# Designing a minibinder against a RecA-dependent nuclease, one swap at a time

The target is the recombination enhancement, RecA-dependent nuclease from Oxalobacteraceae; the sequence used here may be just one domain of it. The binder is a 77-residue minibinder. Every structure and every binding effect described below is computed, and none has been measured.

Target sequence: MKRSSTVAEKRHMQRVAEMGCIVCSHIYDHKDTPAQVHHVRVNHGWGRSSHFMTIPLCVEHHTGKTGVHSMGRDEFESLHGYSELRLLEIVQDKLGVN

The site on the target has three parts. One is a short run from I27 to K31, where I27 and Y28 end a helix and D29, H30 and K31 continue into a loop. Another is the stretch from E60 to T66, including H61 and K65. The third is S78, L79 and H80 at the end of a helix, followed by G81. It is a mixed surface, with greasy and aromatic patches at Y28 and L79 and charged or polar groups around them.

Starting binder: SIDEEVKILLNKLKDEAIEIALKSEYVTMAKIYQYLKEKVKKYVGEELSDDLLDYIREFAFSIYEEVKKKKRKRESQ

A model of the two together, with the target as the first chain:
Amino acid sequence: MKRSSTVAEKRHMQRVAEMGCIVCSHIYDHKDTPAQVHHVRVNHGWGRSSHFMTIPLCVEHHTGKTGVHSMGRDEFESLHGYSELRLLEIVQDKLGVN
Amino acid sequence: SIDEEVKILLNKLKDEAIEIALKSEYVTMAKIYQYLKEKVKKYVGEELSDDLLDYIREFAFSIYEEVKKKKRKRESQ
């Protein structure tokens, strides 16, 4: 059960969702694809909330045939050329939170 | 609708893209897509329509799958 999120965490996740799918837009030149917030599992034992470790993925790239949950991390990176961690860095850069 | 001459160009590029990708250690759909997009953009001489970009994405995915299949076959020999 998650703890209550802070105002900053809620704002961040809303900004992530509003970007649209980062795979569609950054890799494939297709803007404004509706996205779900995907929490990236990384080595983050620094006590930061996982709500900041999020990227926007559309249904296809989240849970669809070419999505990270269906393919797994290695095949997803092999297909699209980007790992979840690299996509997270890109999202954070675009949002100016690094 | 996709211009027939662009479809002909993409079919010609397919063989070239497959050969390049087979020589590359790190082939991805994203790299194939970028290669095709750049070649088609140069041919058309202007920004590509959303319909054409969709066509190129599907074409790149099919090439990626063919390259992966051929690499598996070479490794099994």

In the starting model, two binder helices do most of the work. On helix 2, M29 packs against the target's Y28 and L79 and pairs backbone to backbone with L79. Y33 packs on Y28 and D29 and hydrogen-bonds to D29 and to the backbone of Y28, while K37 forms a salt bridge with D29. On helix 3, R57 sits on Y28 and hydrogen-bonds to its backbone, F61 packs on T66 and L79, and Y64 packs on S78 and L79. Just before helix 2, T28 rests against G81.

Each step below tries one or two swaps on the best design so far, called the parent.

## 1. Y64I

What happens when Y64, near the end of the contact face on helix 3, becomes isoleucine? Y64I is predicted to be harmful, so the starting design remains the parent. The tyrosine packs on the target's S78 and L79. With isoleucine, the model does not settle on a trustworthy placement, so no replacement contacts can be read. One likely factor is the loss of a broad aromatic ring that also carries a polar group, since this spot pairs a greasy leucine with a polar serine.

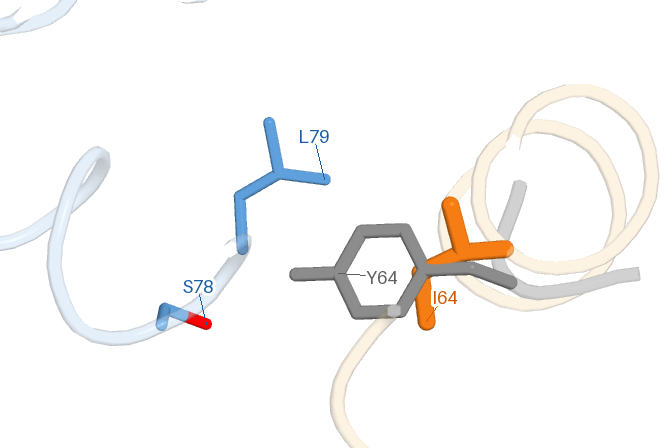
Close-up of Y64I, with the old side chain in gray, the new one in orange and the target's S78 and L79 in blue. Each close-up shows one of several predicted models, with close polar atoms joined by dashes; the discussion ignores those that don't recur across predictions.

## 2. Y33L with D54Y

Can helix 2 give up its tyrosine at position 33 if helix 3 gains one at position 54? The pair Y33L and D54Y is predicted to destabilize the complex badly, and the parent stays as it was. Y33 packs on the target's Y28 and D29 and hydrogen-bonds to both residues, whereas D54 has no steady contact in this parent. Neither new side chain has a reliable modelled position. Leucine can offer neither the ring nor the hydrogen bonds, which probably hurts, but the two swaps are not separated here.

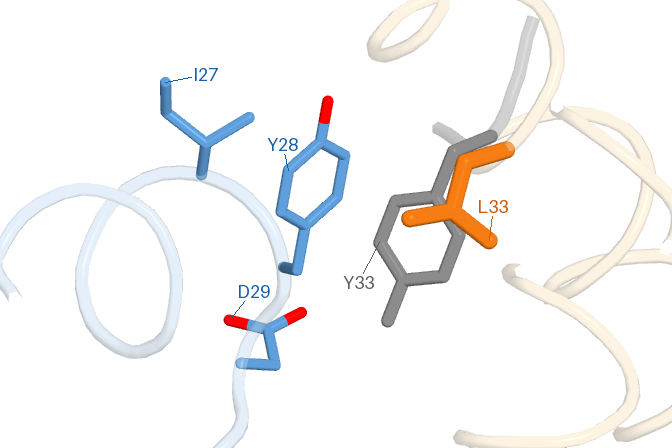
Close-up of Y33L, with the target's I27, Y28 and D29.

## 3. D50N

What does a nearly size-neutral swap do at D50, on helix 3, where the parent makes no steady contact? D50N gives a far better predicted binder and becomes the new parent. N50 now packs on the target's H30. Nearby, L53 packs on D29, D54 hydrogen-bonds to H30, and F61 reaches K65. There are costs too: R57 loses its hydrogen bond to the backbone of Y28, and Y64 no longer packs on S78. The new cluster around H30 plausibly outweighs those losses.

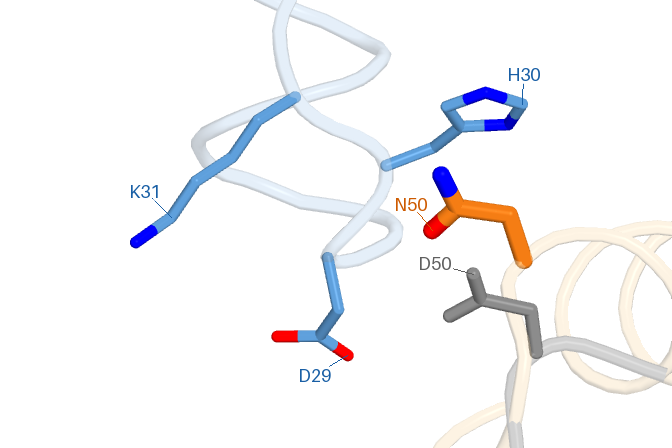
Close-up of D50N, with the target's D29, H30 and K31.

## 4. M29F with Y33I

Can the aromatic ring on helix 2 move from position 33 to position 29? Together, M29F and Y33I are predicted to be severely damaging, and the D50N design remains the parent. In that parent, M29 packs on Y28 and L79 while Y33 covers Y28 and D29 and hydrogen-bonds to both. The variant has no dependable modelled pose at either position. As with leucine in step 2, isoleucine removes both the ring and the polar group at 33, a likely part of the problem, though M29F may share the blame.

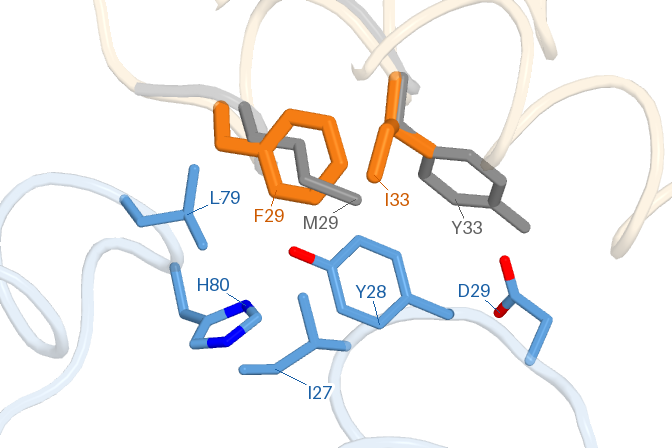
Close-up of M29F and Y33I laid onto the earlier design's pose, with the target's I27, Y28, D29, L79 and H80.

## 5. Y33W

If an aromatic side chain matters at position 33, will a larger one serve? Y33W is predicted to be harmless, leaving the complex about as stable as before, and it is not carried forward. W33 still packs on the target's Y28 and D29 but loses both of the tyrosine's hydrogen bonds. Its neighbor A30 gains packing on Y28. The kept aromatic surface may compensate for the lost polar contacts.

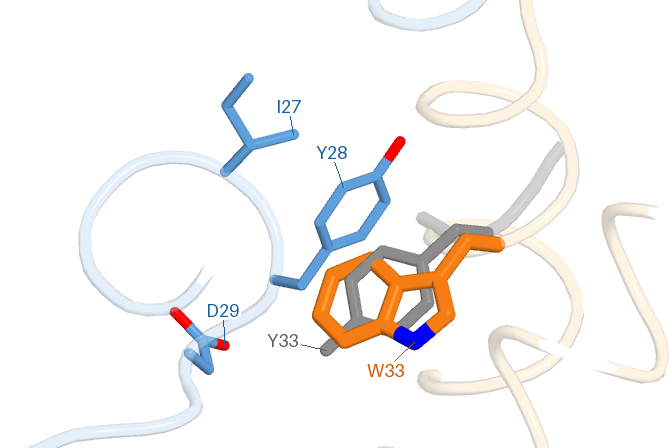
Close-up of Y33W, with the target's I27, Y28 and D29.

## 6. D54N

D50N changes an aspartate to asparagine on helix 3; what does the same change do one turn further along, at D54? D54N makes a far poorer predicted binder, so the parent keeps its aspartate. There, D54 packs on and hydrogen-bonds to the target's H30. N54 is almost the same size, yet it has only a faint contact with that histidine. The missing negative charge is a reasonable suspect, since histidine can carry a positive one.

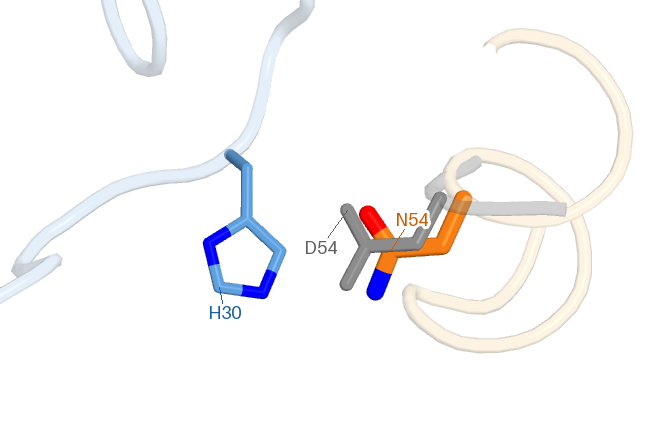
Close-up of D54N, with the target's H30.

## 7. A30P

How does helix 2 take a proline at position 30, close to its start? A30P is predicted to be harmful, and alanine stays in the parent. A30 only grazes the target's I27, Y28, L79 and H80, while P30 packs more firmly on I27, Y28 and H80. The contacts therefore look better, not worse, and do not explain the result.

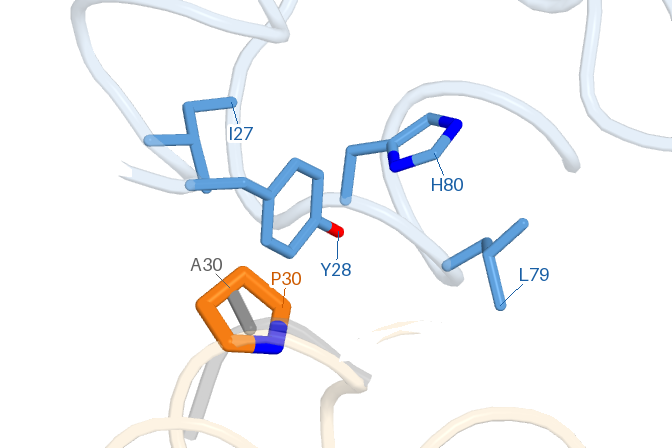
Close-up of A30P, with the target's I27, Y28, L79 and H80.

## 8. T28Y with R57A

What if the loop residue T28 grows to tyrosine while R57 on helix 3 shrinks to alanine? T28Y and R57A together are predicted to be strongly destabilizing, and neither enters the parent. T28 packs on the target's G81, and R57 packs on Y28. No sure placement emerges for either replacement. Alanine is too short to cover Y28 as arginine does, which may contribute, but the large new tyrosine could matter just as much.

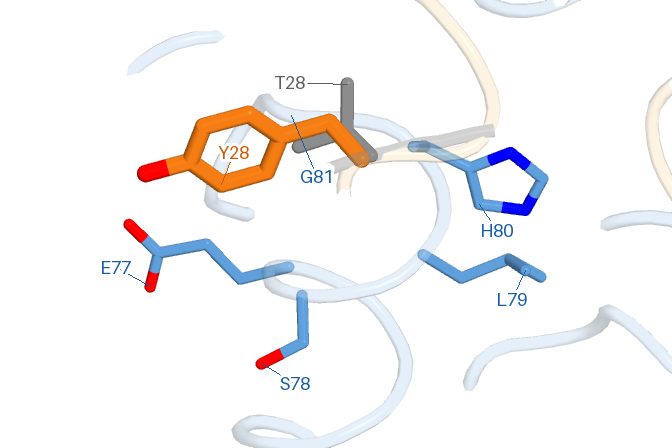
Close-up of T28Y laid onto the earlier design's pose, with the target's E77, S78, L79, H80 and G81.

## 9. A30M with Y33W

Y33W has been tried alone on this same parent; what changes when A30M joins it? The pair is a much poorer predicted binder, and the parent is unchanged. M30 packs on the target's I27 and H80, and W33 packs on I27, Y28 and D29, so there is no shortage of contact. Because Y33W alone is about neutral, suspicion falls on A30M or on the two large side chains together. Crowding is a possible cause, though the contacts do not demonstrate it.

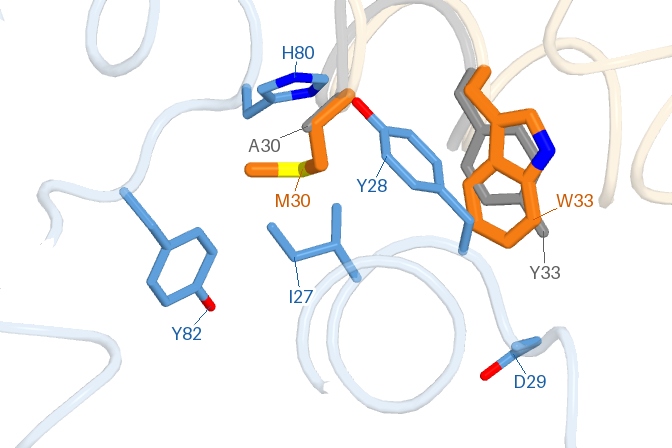
Close-up of Y33W and A30M, with the target's I27, Y28, D29, H80 and Y82.

## 10. R57I with F61E

Can helix 3 trade its charged R57 for a greasy residue and its greasy F61 for a charged one? R57I and F61E together are predicted to be highly damaging, so both original residues stay. R57 packs on the target's Y28, and F61 packs on K65, T66 and L79. The model gives no reliable position for either new side chain. Glutamate places a charge where phenylalanine met the greasy L79, a probable penalty, but the share due to R57I is unknown.

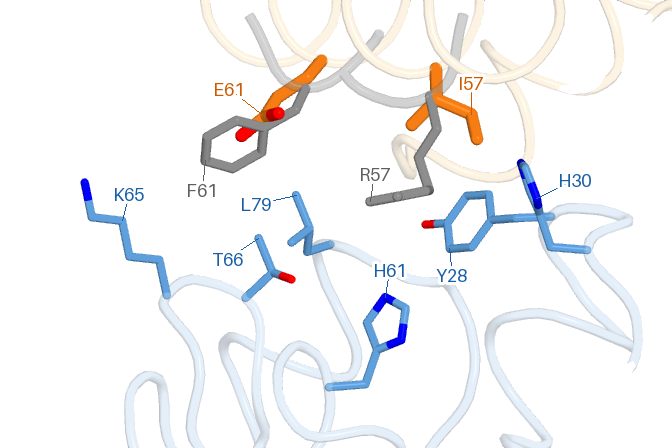
Close-up of F61E and R57I, with the target's Y28, H30, H61, K65, T66 and L79.

## 11. M29E with F61I

What do a glutamate at position 29 and an isoleucine at position 61 do to the two side chains that meet L79? M29E with F61I is predicted to weaken the complex greatly, and the parent holds. M29 packs on Y28 and L79 and shares a backbone pairing with L79; F61 covers K65, T66 and L79. Neither replacement can be placed with confidence. A charged side chain at 29 seems a poor match for the greasy L79, although F61I is not tested separately.

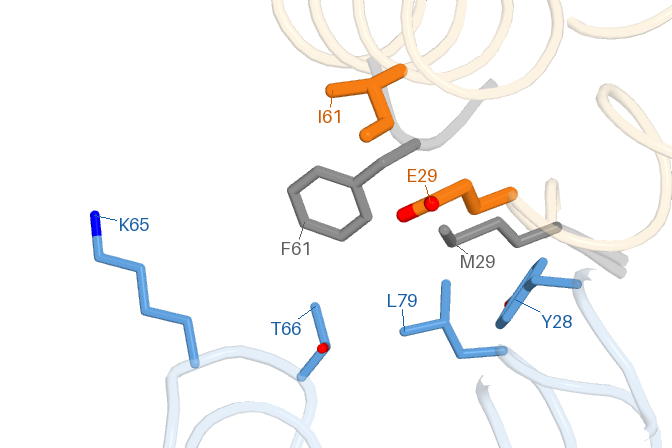
Close-up of M29E and F61I, with the target's Y28, K65, T66 and L79.

## 12. Y33F with E58I

Does position 33 need its hydroxyl group, and does E58 on helix 3 need its charge? With Y33F and E58I together, the design is a better predicted binder and becomes the new parent. F33 still packs on the target's Y28 but gives up the contacts with D29 and the hydrogen bond to the backbone of Y28. E58 had a salt bridge with the target's K65; I58 has no steady contact. The listed changes are all losses, so they do not account for the gain, and the two swaps cannot be ranked.

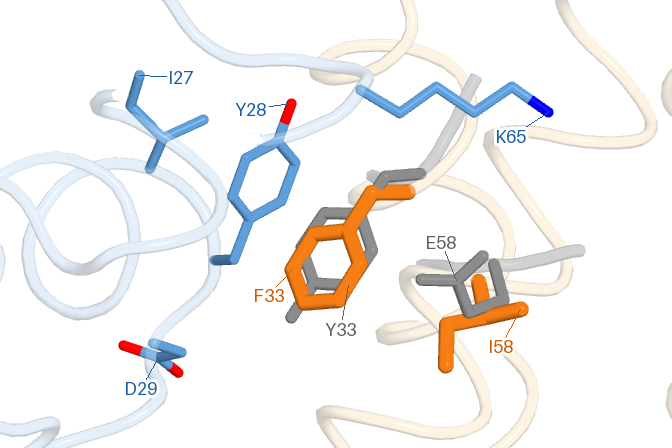
Close-up of Y33F and E58I, with the target's I27, Y28, D29 and K65.

## 13. A30P with R57T

On this new parent, what happens when A30P returns alongside R57T? The combination is predicted to be very harmful, and the parent is kept. P30 packs on the target's I27 and H80, and T57 still touches Y28, but D54 loses its packing on H30. That loss may contribute. Which swap causes it is unclear.

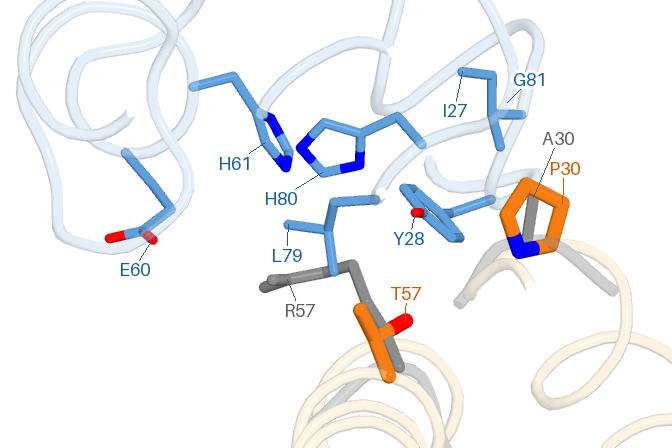
Close-up of A30P and R57T, with the target's I27, Y28, E60, H61, L79, H80 and G81.

## 14. M29A with F61V

What if both side chains facing L79 become smaller? M29A and F61V together are predicted to be advantageous, and this design becomes the parent. A29 keeps the backbone pairing and some packing with L79 but leaves Y28; V61 keeps L79 but leaves K65 and T66. Meanwhile, R57 gains packing on H61, and Y64 packs on S78 and hydrogen-bonds to its backbone. D54 loses its hydrogen bond to H30 but still packs there. Smaller side chains may let their neighbors fit better, though credit cannot be divided between the two.

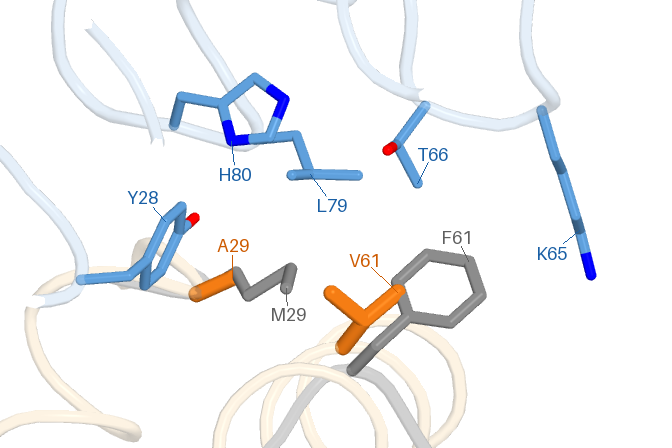
Close-up of M29A and F61V, with the target's Y28, K65, T66, L79 and H80.

## 15. I20L with R57T

Does R57T fare differently when its partner is I20L, a swap on helix 1 away from the target? The pair is a poorer predicted binder, and the parent stands. Position 20 has no steady target contact before or after. At 57, arginine packs on Y28 and H61, while the shorter threonine keeps only Y28. Losing that reach is a plausible cost, even though F33 gains packing on D29 and L53 gains packing on H30.

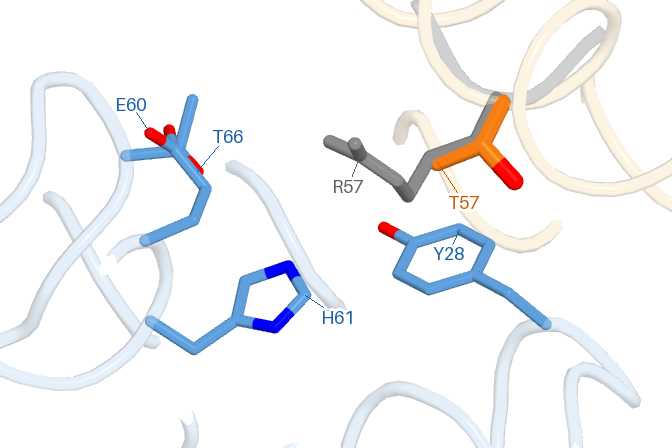
Close-up of R57T, with the target's Y28, E60, H61 and T66.

## 16. K14R with V44L

What do two conservative swaps do far from the interface, K14R on helix 1 and V44L on helix 2? They are predicted to be tolerated, with essentially no change, and are not carried forward. None of the four side chains steadily touches the target. Both swaps also preserve character, one staying positive and the other greasy, which fits the flat result.

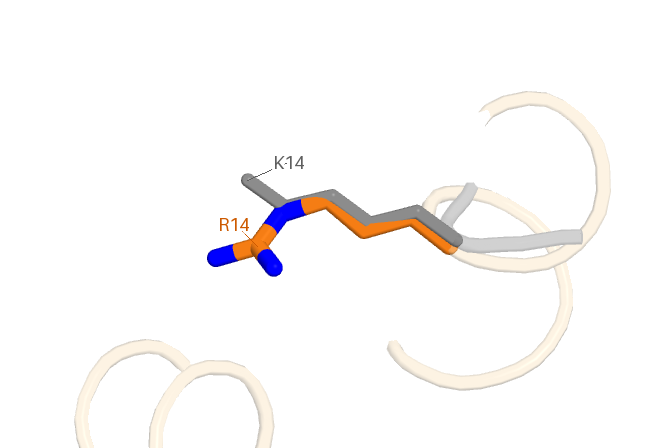
Close-up of K14R, with no target residue close enough to be drawn.

## 17. A29L

Now that position 29 holds alanine, can a larger greasy residue improve it? A29L is predicted to destabilize the complex strongly, so A29 stays. L29 keeps the backbone pairing with L79 and adds packing on Y28. In exchange, V61 loses L79, and Y64 loses both its packing on S78 and its hydrogen bond to that residue's backbone. The extra bulk probably disturbs these neighbors.

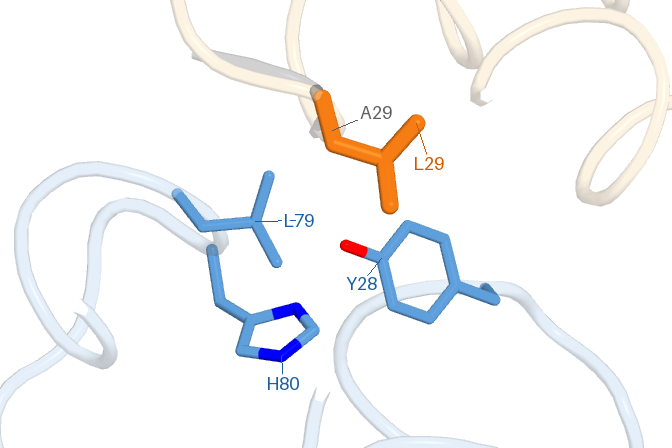
Close-up of A29L, with the target's Y28, L79 and H80.

## 18. A30P

A30P was tried alone on an earlier parent; what does it do on this one? Here it is predicted to be harmless, roughly level with the parent, and alanine is retained. P30 again packs on the target's I27, Y28 and H80, where alanine only brushes the surface. The contacts match those in step 7, so they do not explain why the earlier penalty has faded; the altered surroundings may be responsible.

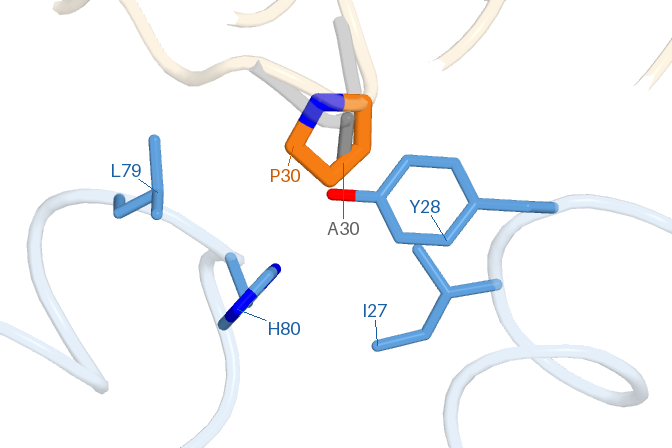
Close-up of A30P, with the target's I27, Y28, L79 and H80.

## The final design

The overall best is the parent from step 14. It carries D50N, Y33F, E58I, M29A and F61V, and is a far better predicted binder than the starting design.

Final binder: SIDEEVKILLNKLKDEAIEIALKSEYVTAAKIFQYLKEKVKKYVGEELSNDLLDYIRIFAVSIYEEVKKKKRKRESQ

In its model, N50 packs on H30 and hydrogen-bonds to the backbone of K31. The binder's E65 also forms a salt bridge with the target's K65.

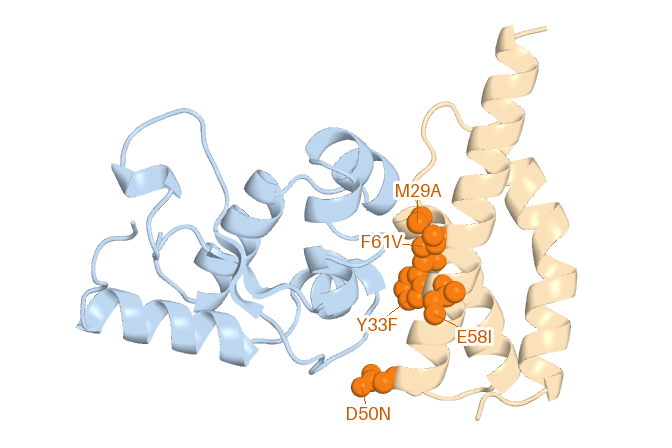
The whole final complex, with the target in pale blue, the binder in pale orange and the side chains that differ from the start as orange spheres.

## What this target wants from a binder

Around Y28, the predictions favor an aromatic side chain at binder position 33. Tryptophan alone is about neutral and phenylalanine appears in an improved pair, while leucine and isoleucine appear only in failed pairs. The tyrosine's hydrogen bonds therefore look dispensable. Arginine is the safer choice at 57, where alanine, isoleucine and threonine all occur in weaker designs, though never alone.

Around H30, the clearest lessons come from single swaps. Asparagine is favored over aspartate at 50, but aspartate is favored over asparagine at 54. Similar residues one turn apart are not interchangeable.

Around L79, the predictions favor a small residue at 29 that keeps the backbone pairing. Leucine is strongly disfavored there, and glutamate and phenylalanine occur only in failed pairs. At 61, valine belongs to an improved pair, while designs with glutamate or isoleucine do poorly, each with a second swap that may be to blame. Tyrosine is favored over isoleucine at 64, where it serves both S78 and L79.

Position 30 is best left small: methionine looks risky, and proline ranges from harmful to neutral depending on its surroundings. The salt bridge from E58 to K65 seems expendable in the one pair that removes it. Above all, added contact is not a reliable sign of a better predicted binder, because a larger side chain can cost its neighbors more than it gains.